Student: The target is an HTH cro/C1-type domain-containing protein from Rhodospirillales, possibly just one domain of it, and the binder is an 86-residue minibinder.

Target sequence: MTNINFNNVINRLKAAGKIKSEADMGNLLGKGPSYVSSRKSKNRPPSLDALTHLAFNLEQDIQEFQDEAREGLASVEEWESASILWELQNEVFAVIRETVQRDRPEVFDRHPELKRMTSWIKD

Starting binder: MSKKRSSKSIAEFNREIFSIVDELADEVEEIMDEENLDVVDALPDVIKAVEDALANVKNPDIRGLRDVIIGFVARDLFKRRRARRR

Co-folded model of the target and the binder:
């Protein structure tokens, strides 16, 4: 029953300043600019592959932010944006863990870094 | 004290946060060593340490960053453990 809501994720990514449009979201999912609208019109959630790309892009963004912030360069607004991305990443991790455990357990054997990354914050 | 919009004020804000992060990572790493825990097993200790530290912080902008500070402590601990595998 736990699914990613495209509009909720898009609005939060916009609030964090990471995207301007649905088409930009497609890029974060490792897909084309029509991916989101196509999935929404068919009432289908993002695929596991798409969620994995999103999780990886969020991790990269958060790591880059941490590096900048340790240099003393991050504003309060940038910290608030990072908080949004962190909360979203935790939700994406939970969906990935559920999906892999339920449907595709071999994915964690093939991608041990994904297993480690998505297990940092437990339910 | 000057107006609160200087770059020095931004640097002090970041330094205060990472002083907390680094101190708590040291504290929790000691617990992990003593109890032979990995980072995932130690996450309750991270959360409690961050909550206790933030209870003493006056700046509401820092206290509002609870979840991201938890994440940074956990990430720091993960990096420390990977460095030890060599």
């Amino acid at each position: 029953m736990t699914n990613i809501n495209f509009n909720n994720v898009i609005n939060r990514l916009k609030a964090a300043g990471k995207i301007k449009s649905e088409a930009d979201m497609g890029n974060l999912l490792g897909k084309g600019p029509s991916y989101v609208s196509s999935r929404k019109s068919k009432n289908r959630p993002p695929s596991l592959d798409a969620l994995t790309h999103l999780a990886f892009n969020l991790e990269q963004d958060i790591q880059e932010f941490q590096d900048e912030a340790r240099e003393g360069l991050a504003s309060v607004e940038e910290w608030e944006s990072a908080s949004i991305l962190w909360e979203l990443q935790n939700e994406v991790f939970a969906v990935i863990r559920e999906t892999v455990q339920r449907d595709r357990p071999e994915v964690f054997d093939r991608h041990p870094e994904l297993k480690r990354m998505t297990s940092w914050i437990k339910d | 004290m000057s107006k609160k919009r200087s770059s020095k004020s931004i640097a002090e804000f970041n330094r205060e946060i990472f002083s907390i992060v680094d101190e708590l990572a040291d504290e929790v790493e000691e617990i992990m060593d003593e109890e032979n825990l990995d980072v995932v097993d130690a996450l309750p200790d991270v959360i409690k340490a961050v909550e206790d530290a933030l209870a003493n912080v006056k700046n509401p902008d820092i206290r509002g960053l609870r979840d991201v500070i938890i994440g940074f402590v956990a990430r720091d601990l993960f990096k420390r453990r990977r460095a030890r595998r060599r």

How does the binder sit?

Tutor: Mainly through its first and third helices. Binder residues Phe13, Asn14, Ile17, Phe18, Leu65, Val68 and Phe72 gather around the target's Trp79. The binder's Asp22 and Asp76 form salt bridges with target Arg70, and its Arg75 forms one with target Glu59. The second helix reaches the target's Trp120 and Lys122. All structures and binding effects here are computational predictions, with no experimental measurements behind them.

Student: What happens with A11D, in the first helix?

Tutor: It is predicted to be harmless, with no clear gain. Binder Ala11 only grazes the target's Gly72, and aspartate does the same. A position so lightly engaged probably has room for a charge. The starting design remains the current lead.

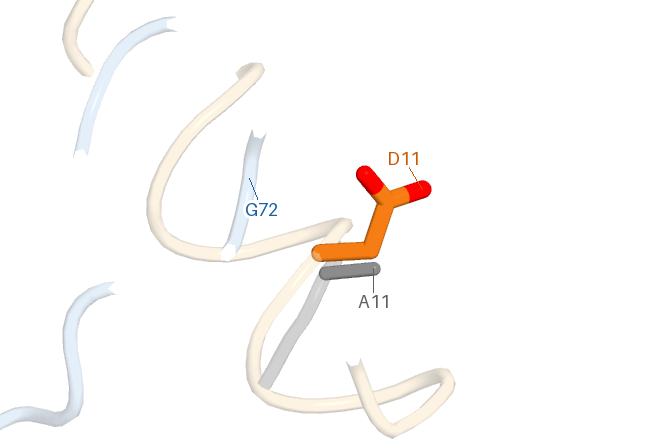
A11D beside target Gly72, with the old side chain in gray, the new one in orange and target residues in blue. Each close-up shows one of several predicted models, with close polar atoms joined by dashes; the text counts only contacts that most of the models share.

Student: And N14R, a little further along?

Tutor: That is predicted to impair binding. Binder Asn14 nestles against target Ala69, Gly72 and Ala74, hydrogen-bonding to the backbone of the last two and to Trp79. With arginine, the binder cannot be placed reliably, so the new contacts are unknown. The long, charged side chain may not fit so close to the target's loop.

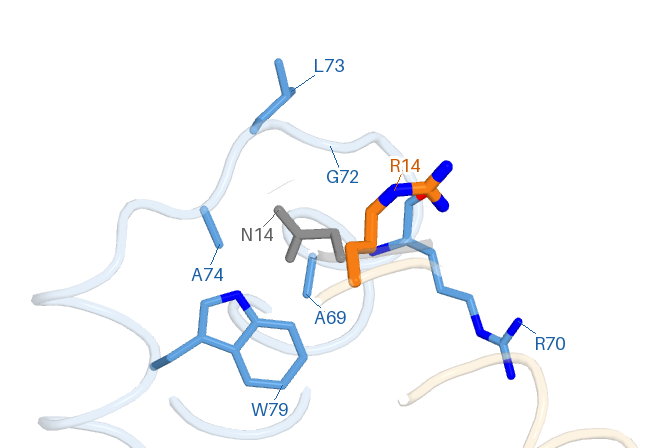
N14R with target Ala69, Arg70, Gly72, Leu73, Ala74 and Trp79.

Student: What does F18S do?

Tutor: It gives a poorer predicted binder. The binder's Phe18 ring lies against target Gln66, Ala69, Arg70 and Trp79. The serine version has no dependable pose, but so small a polar group would presumably leave much of that surface uncovered.

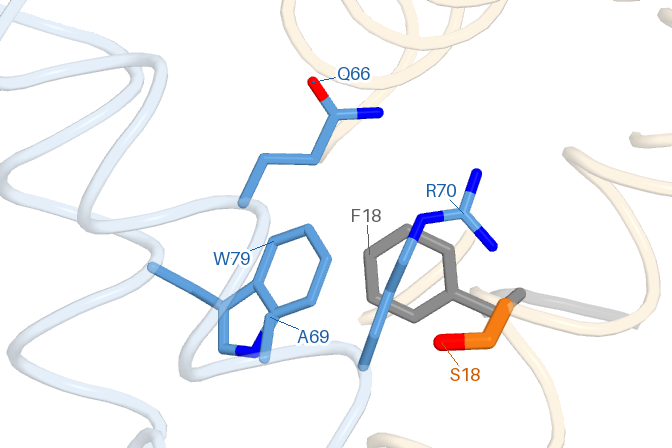
F18S with target Gln66, Ala69, Arg70 and Trp79.

Student: How about F18Q, with a longer side chain?

Tutor: It is predicted to bind more weakly than the current lead, and its placement is also uncertain. Glutamine reaches further than serine, but a flexible amide is probably a poor substitute for a broad, nonpolar ring.

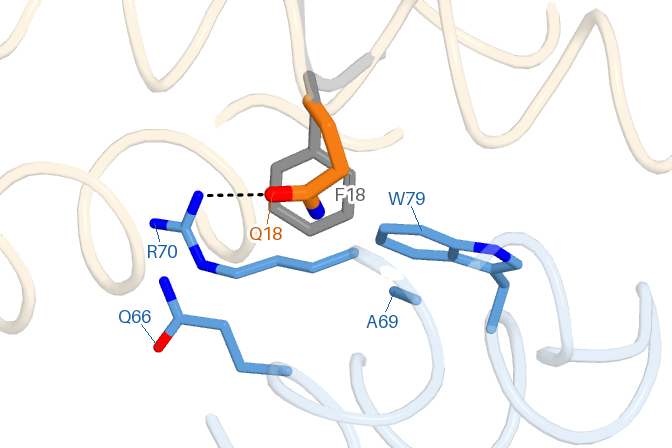
F18Q with target Gln66, Ala69, Arg70 and Trp79.

Student: What about F72N, in the third helix?

Tutor: The mutation is computed to be unfavorable. Binder Phe72 rests against the target's Phe65, Gln66 and Trp79. No trustworthy pose emerges with asparagine, which likely offers too little nonpolar surface to those aromatic neighbors.

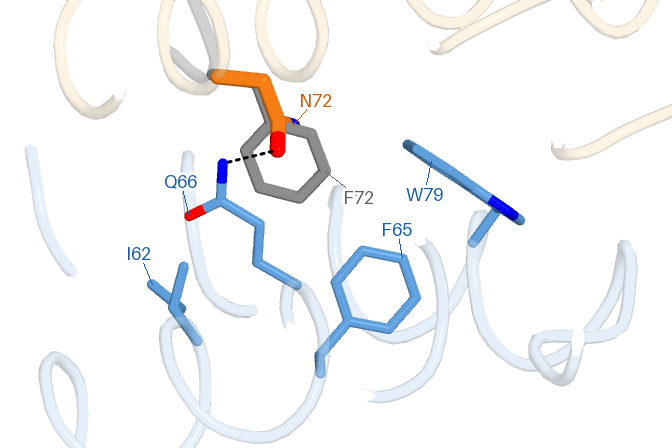
F72N with target Ile62, Phe65, Gln66 and Trp79.

Student: Back at position 14, how does N14A fare?

Tutor: It is predicted to be about neutral and is not kept. Alanine gives up the asparagine's hydrogen bonds and only brushes target Ala69 and Trp79. Other contacts rearrange: binder Ile10 replaces Phe13 against target Val76, and binder Phe72 reaches target Trp86, while binder Phe18 loses target Trp79. The hydrogen bonds thus seem dispensable, perhaps because the new contacts compensate.

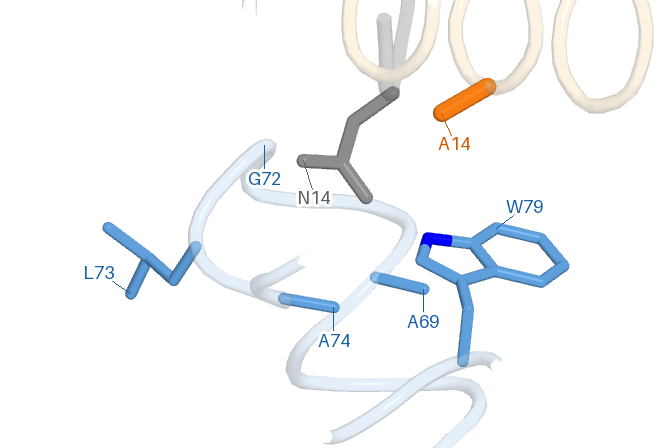
N14A with target Ala69, Gly72, Leu73, Ala74 and Trp79.

Student: What does V40A do in the second helix?

Tutor: It is predicted to be helpful, and becomes the current lead. Binder Val40 leans on target Lys122, whereas alanine meets Trp120. The smaller side chain may let this helix settle against the tryptophan, and alanine also suits helices better than valine does.

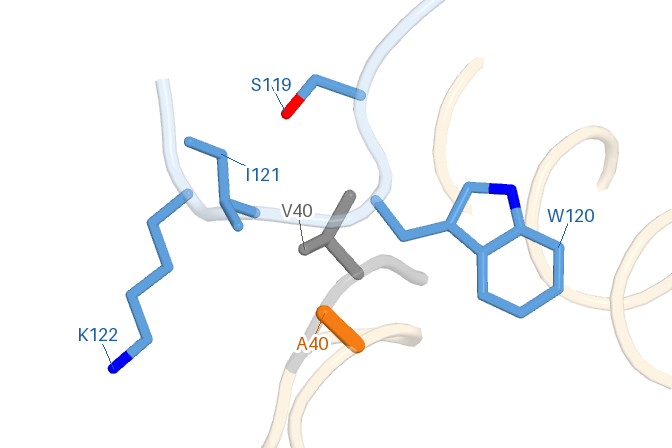
V40A with target Ser119, Trp120, Ile121 and Lys122.

Student: With that in place, what about L65R?

Tutor: It is predicted to be harmful. Like the leucine, binder Arg65 touches target Trp79, and it adds a hydrogen bond to Ser83. Among other changes, though, binder Val68 loses target Trp79 and binder Phe13 loses target Val76. The extra bond apparently cannot pay for putting a charge into this nonpolar cluster.

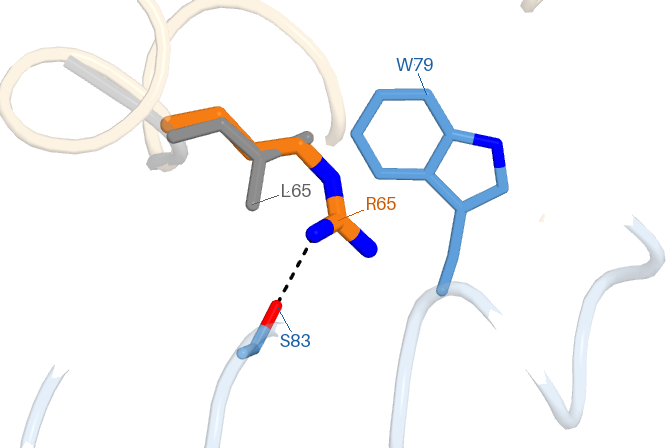
L65R with target Trp79 and Ser83, the old binder laid onto the new pose.

Student: And V39W, in the second helix?

Tutor: That is a poorer predicted binder than the current lead. Binder Val39 hardly reaches target Trp120, while tryptophan lies against Arg116 and Trp120 and makes a backbone hydrogen bond to the latter. Binder Val46 also meets Trp120, but binder Arg75 loses a hydrogen bond to target Gln63. These mostly added contacts do not readily explain the result.

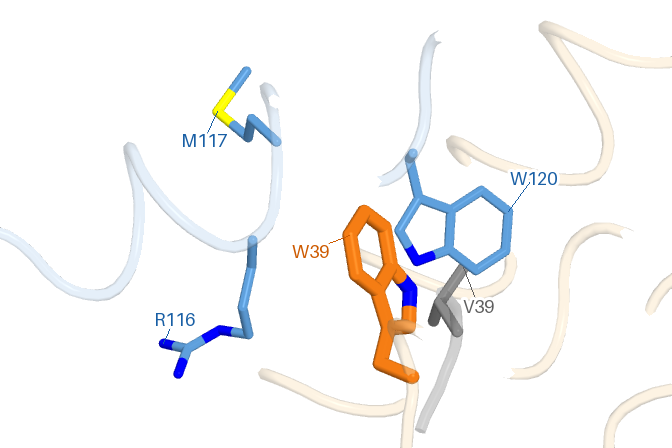
V39W with target Arg116, Met117 and Trp120, the old binder laid onto the new pose.

Student: How does V68K compare?

Tutor: It is predicted to bind more weakly. In the current lead, binder Val68 touches target Trp79. Lysine lies against Ser83 and Trp86 instead, and the whole pose shifts, with binder Phe13 leaving target Val76. A charged tip probably cannot settle in the nonpolar spot that valine occupies.

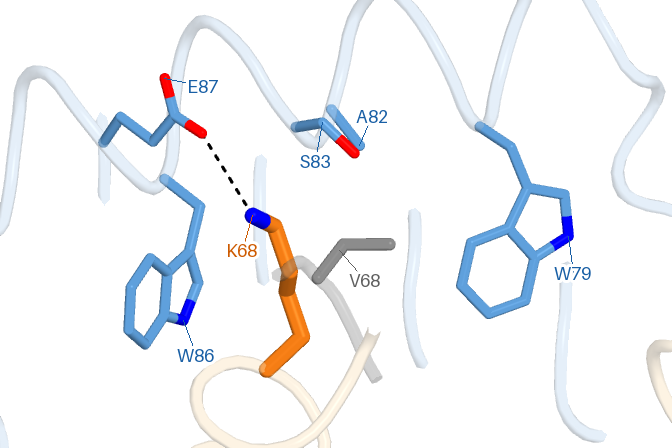
V68K with target Trp79, Ala82, Ser83, Trp86 and Glu87.

Student: What about N14H?

Tutor: It is computed to be strongly unfavorable. The asparagine's fit against the target's loop and Trp79 gives way to a complex too uncertain to read. Histidine can form hydrogen bonds, but its ring may be too bulky here, which would fit alanine being tolerated and arginine not.

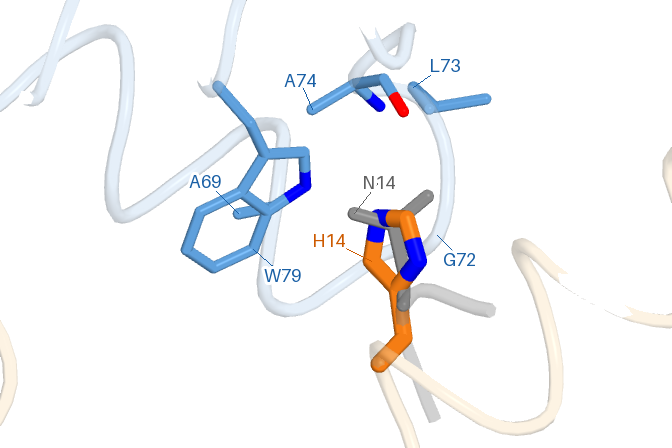
N14H with target Ala69, Gly72, Leu73, Ala74 and Trp79.

Student: And I10T, a turn earlier in that helix?

Tutor: It is predicted to improve binding, so the current lead now carries I10T/V40A. Both isoleucine and threonine touch the target's Leu73, so the contacts leave the gain unexplained. A more polar residue may simply suit this edge of the interface.

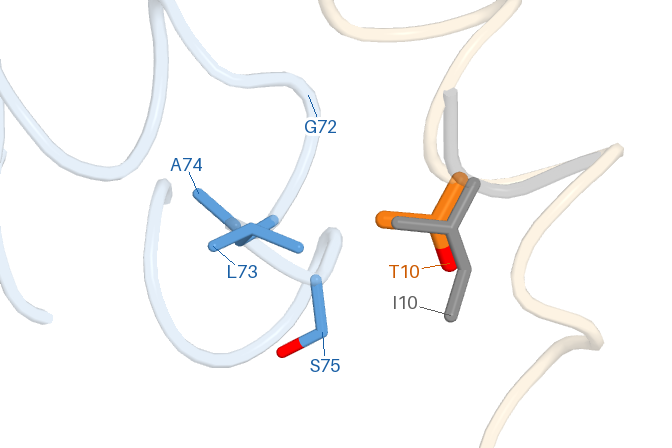
I10T with target Gly72, Leu73, Ala74 and Ser75.

Student: What does F78W do, near the end of the third helix?

Tutor: Predicted binding is essentially unchanged, and the current lead stays. Binder Phe78 contacts target Arg116 and Trp120, while tryptophan keeps only Trp120. Far away, binder Lys4 and Ser6 pick up contacts with target Leu73 and Gly72, respectively. Either aromatic ring seems adequate here.

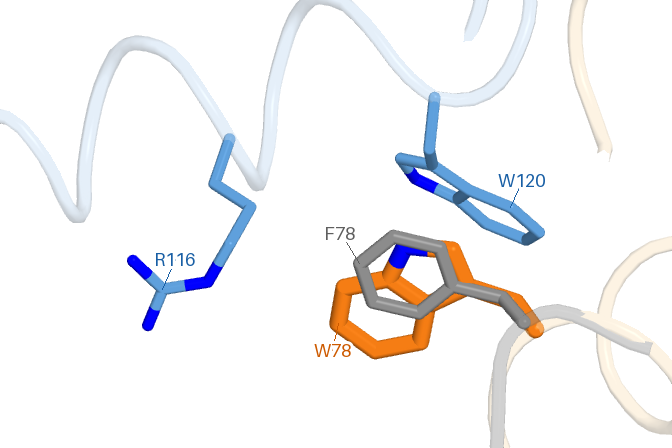
F78W with target Arg116 and Trp120.

Student: What if F18Q is made again, on this lead?

Tutor: It is predicted to bind far more weakly. This time there is a pose to inspect: glutamine keeps target Ala69 and Arg70 but loses Gln66 and Trp79. Binder Lys79 gains a hydrogen bond to target Gln66, and binder Asp38 meets target Lys122, but neither appears to make up for the missing ring.

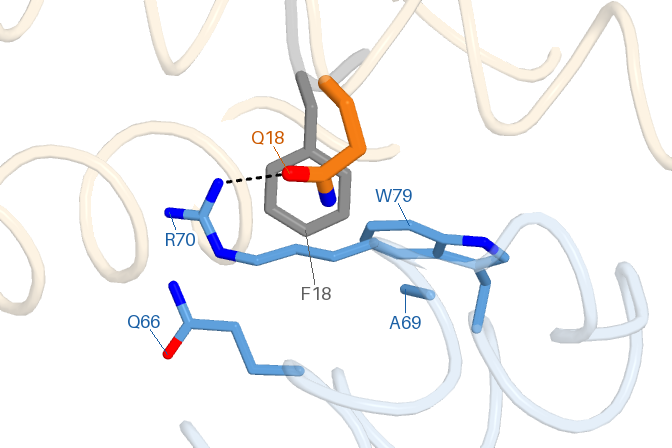
F18Q with target Gln66, Ala69, Arg70 and Trp79.

Student: How does V68I fare?

Tutor: It is a better predicted binder and takes over as the current lead. Binder Val68 here touches target Trp79 and Ser83, whereas isoleucine spans Trp79, Ala82 and Trp86. Its extra carbon seems to fill the space between the tryptophans while staying nonpolar, unlike lysine.

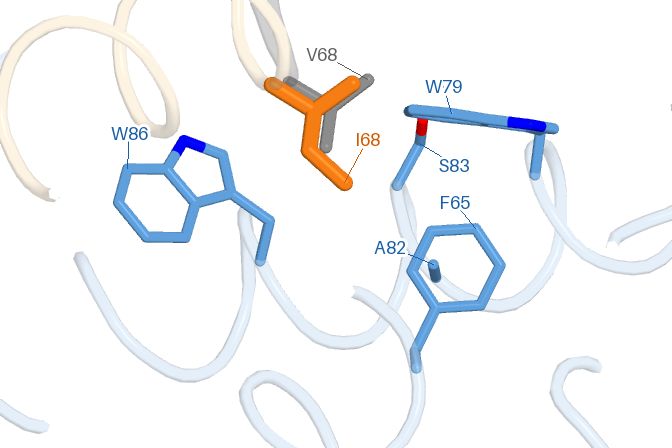
V68I with target Phe65, Trp79, Ala82, Ser83 and Trp86.

Student: And F72M, on top of that?

Tutor: It is predicted to impair binding. In the current lead, binder Phe72 touches target Ile62, Phe65, Gln66 and Trp79. Methionine retains all but Ile62. Taken with the asparagine trial, this suggests that the site wants the ring's breadth and rigidity as well as its nonpolar character.

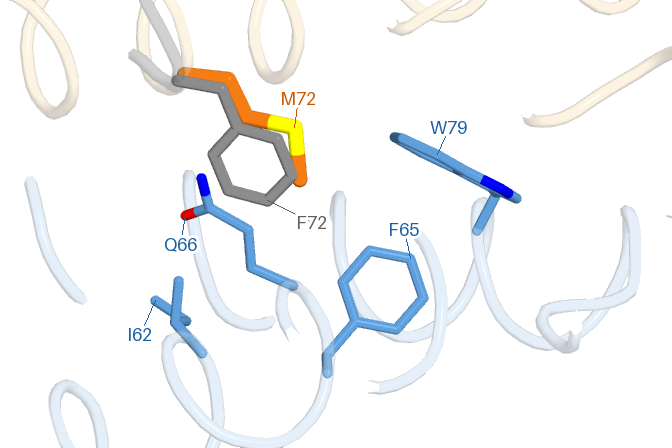
F72M with target Ile62, Phe65, Gln66 and Trp79.

Student: What about G71S, next door?

Tutor: It is predicted to be very harmful. Binder Gly71 only skims target Trp86, while serine presses against it and forms a hydrogen bond. Meanwhile binder Ile68 loses Trp86, and binder Arg75 trades its hydrogen bonds to target Gln63 and Gln66 for one to Gln89. Even a small side chain may crowd this spot and disturb its neighbors.

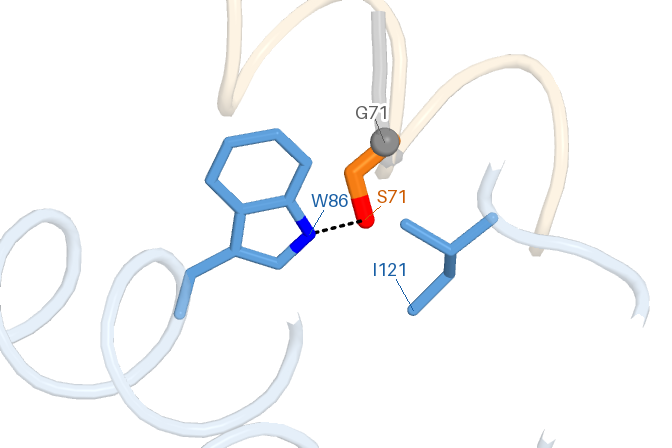
G71S with target Trp86 and Ile121.

Student: What does N14F do?

Tutor: It makes a much poorer predicted binder, with no reliable placement. Phenylalanine cannot reproduce the asparagine's hydrogen bonds to target Ala74 and Trp79, but neither can alanine. Bulk is therefore the likelier problem, as with arginine and histidine.

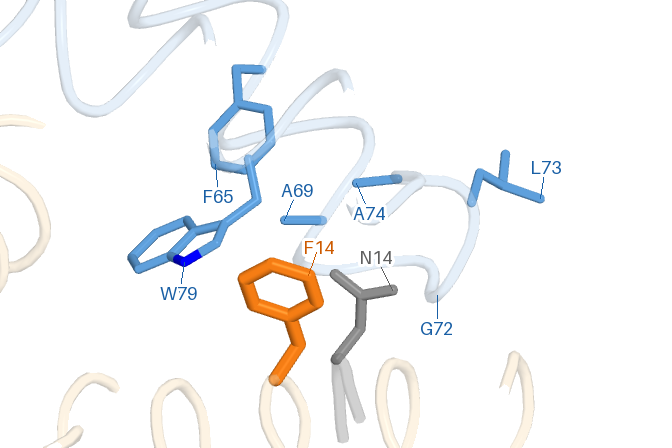
N14F with target Phe65, Ala69, Gly72, Leu73, Ala74 and Trp79.

Student: And T10H?

Tutor: It is predicted to be harmless but no better, so threonine stays. Binder Thr10 touches target Leu73, while histidine meets Ser75, and binder Asn14 regains its hydrogen bond to the backbone of target Gly72. This edge seems to accept polar residues of different shapes.

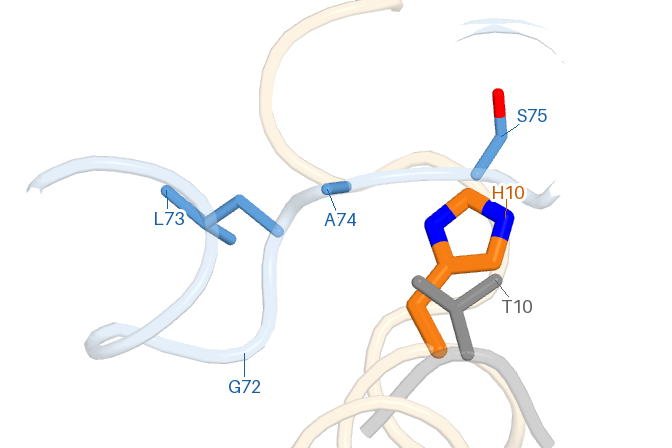
T10H with target Gly72, Leu73, Ala74 and Ser75.

Student: Which design is best overall?

Tutor: The one carrying I10T/V40A/V68I. It is predicted to bind far more tightly than the starting design, and its interface is modelled with confidence.

Final binder: MSKKRSSKSTAEFNREIFSIVDELADEVEEIMDEENLDVADALPDVIKAVEDALANVKNPDIRGLRDIIIGFVARDLFKRRRARRR

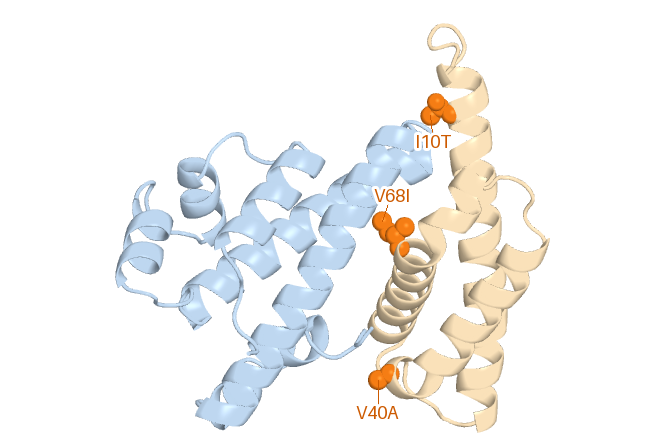
The whole final complex, with the target in pale blue, the binder in pale orange and the side chains that differ from the start as orange spheres.

Student: So what does this target want from a binder?

Tutor: The predictions favor a close-fitting nonpolar cluster around target Trp79. On the binder, that means phenylalanine at 18 and 72, leucine at 65 and isoleucine at 68, which also reaches target Trp86. Binder Phe13 and Ile17 complete the cluster, and Asp22, Asp76 and Arg75 supply salt bridges to target Arg70 and Glu59, though no trial mutates these residues.

They also favor small binder residues where space seems tight: asparagine or alanine at 14, alanine at 40 and glycine at 71. There is more freedom at the edges, with threonine or histidine at 10, alanine or aspartate at 11, and phenylalanine or tryptophan at 78.

They disfavor bulk at 14, tryptophan at 39, serine at 71, positive charges at 65 and 68, and loss of the rings at 18 and 72. An added hydrogen bond is a poor bargain in these predictions when the surrounding packing suffers.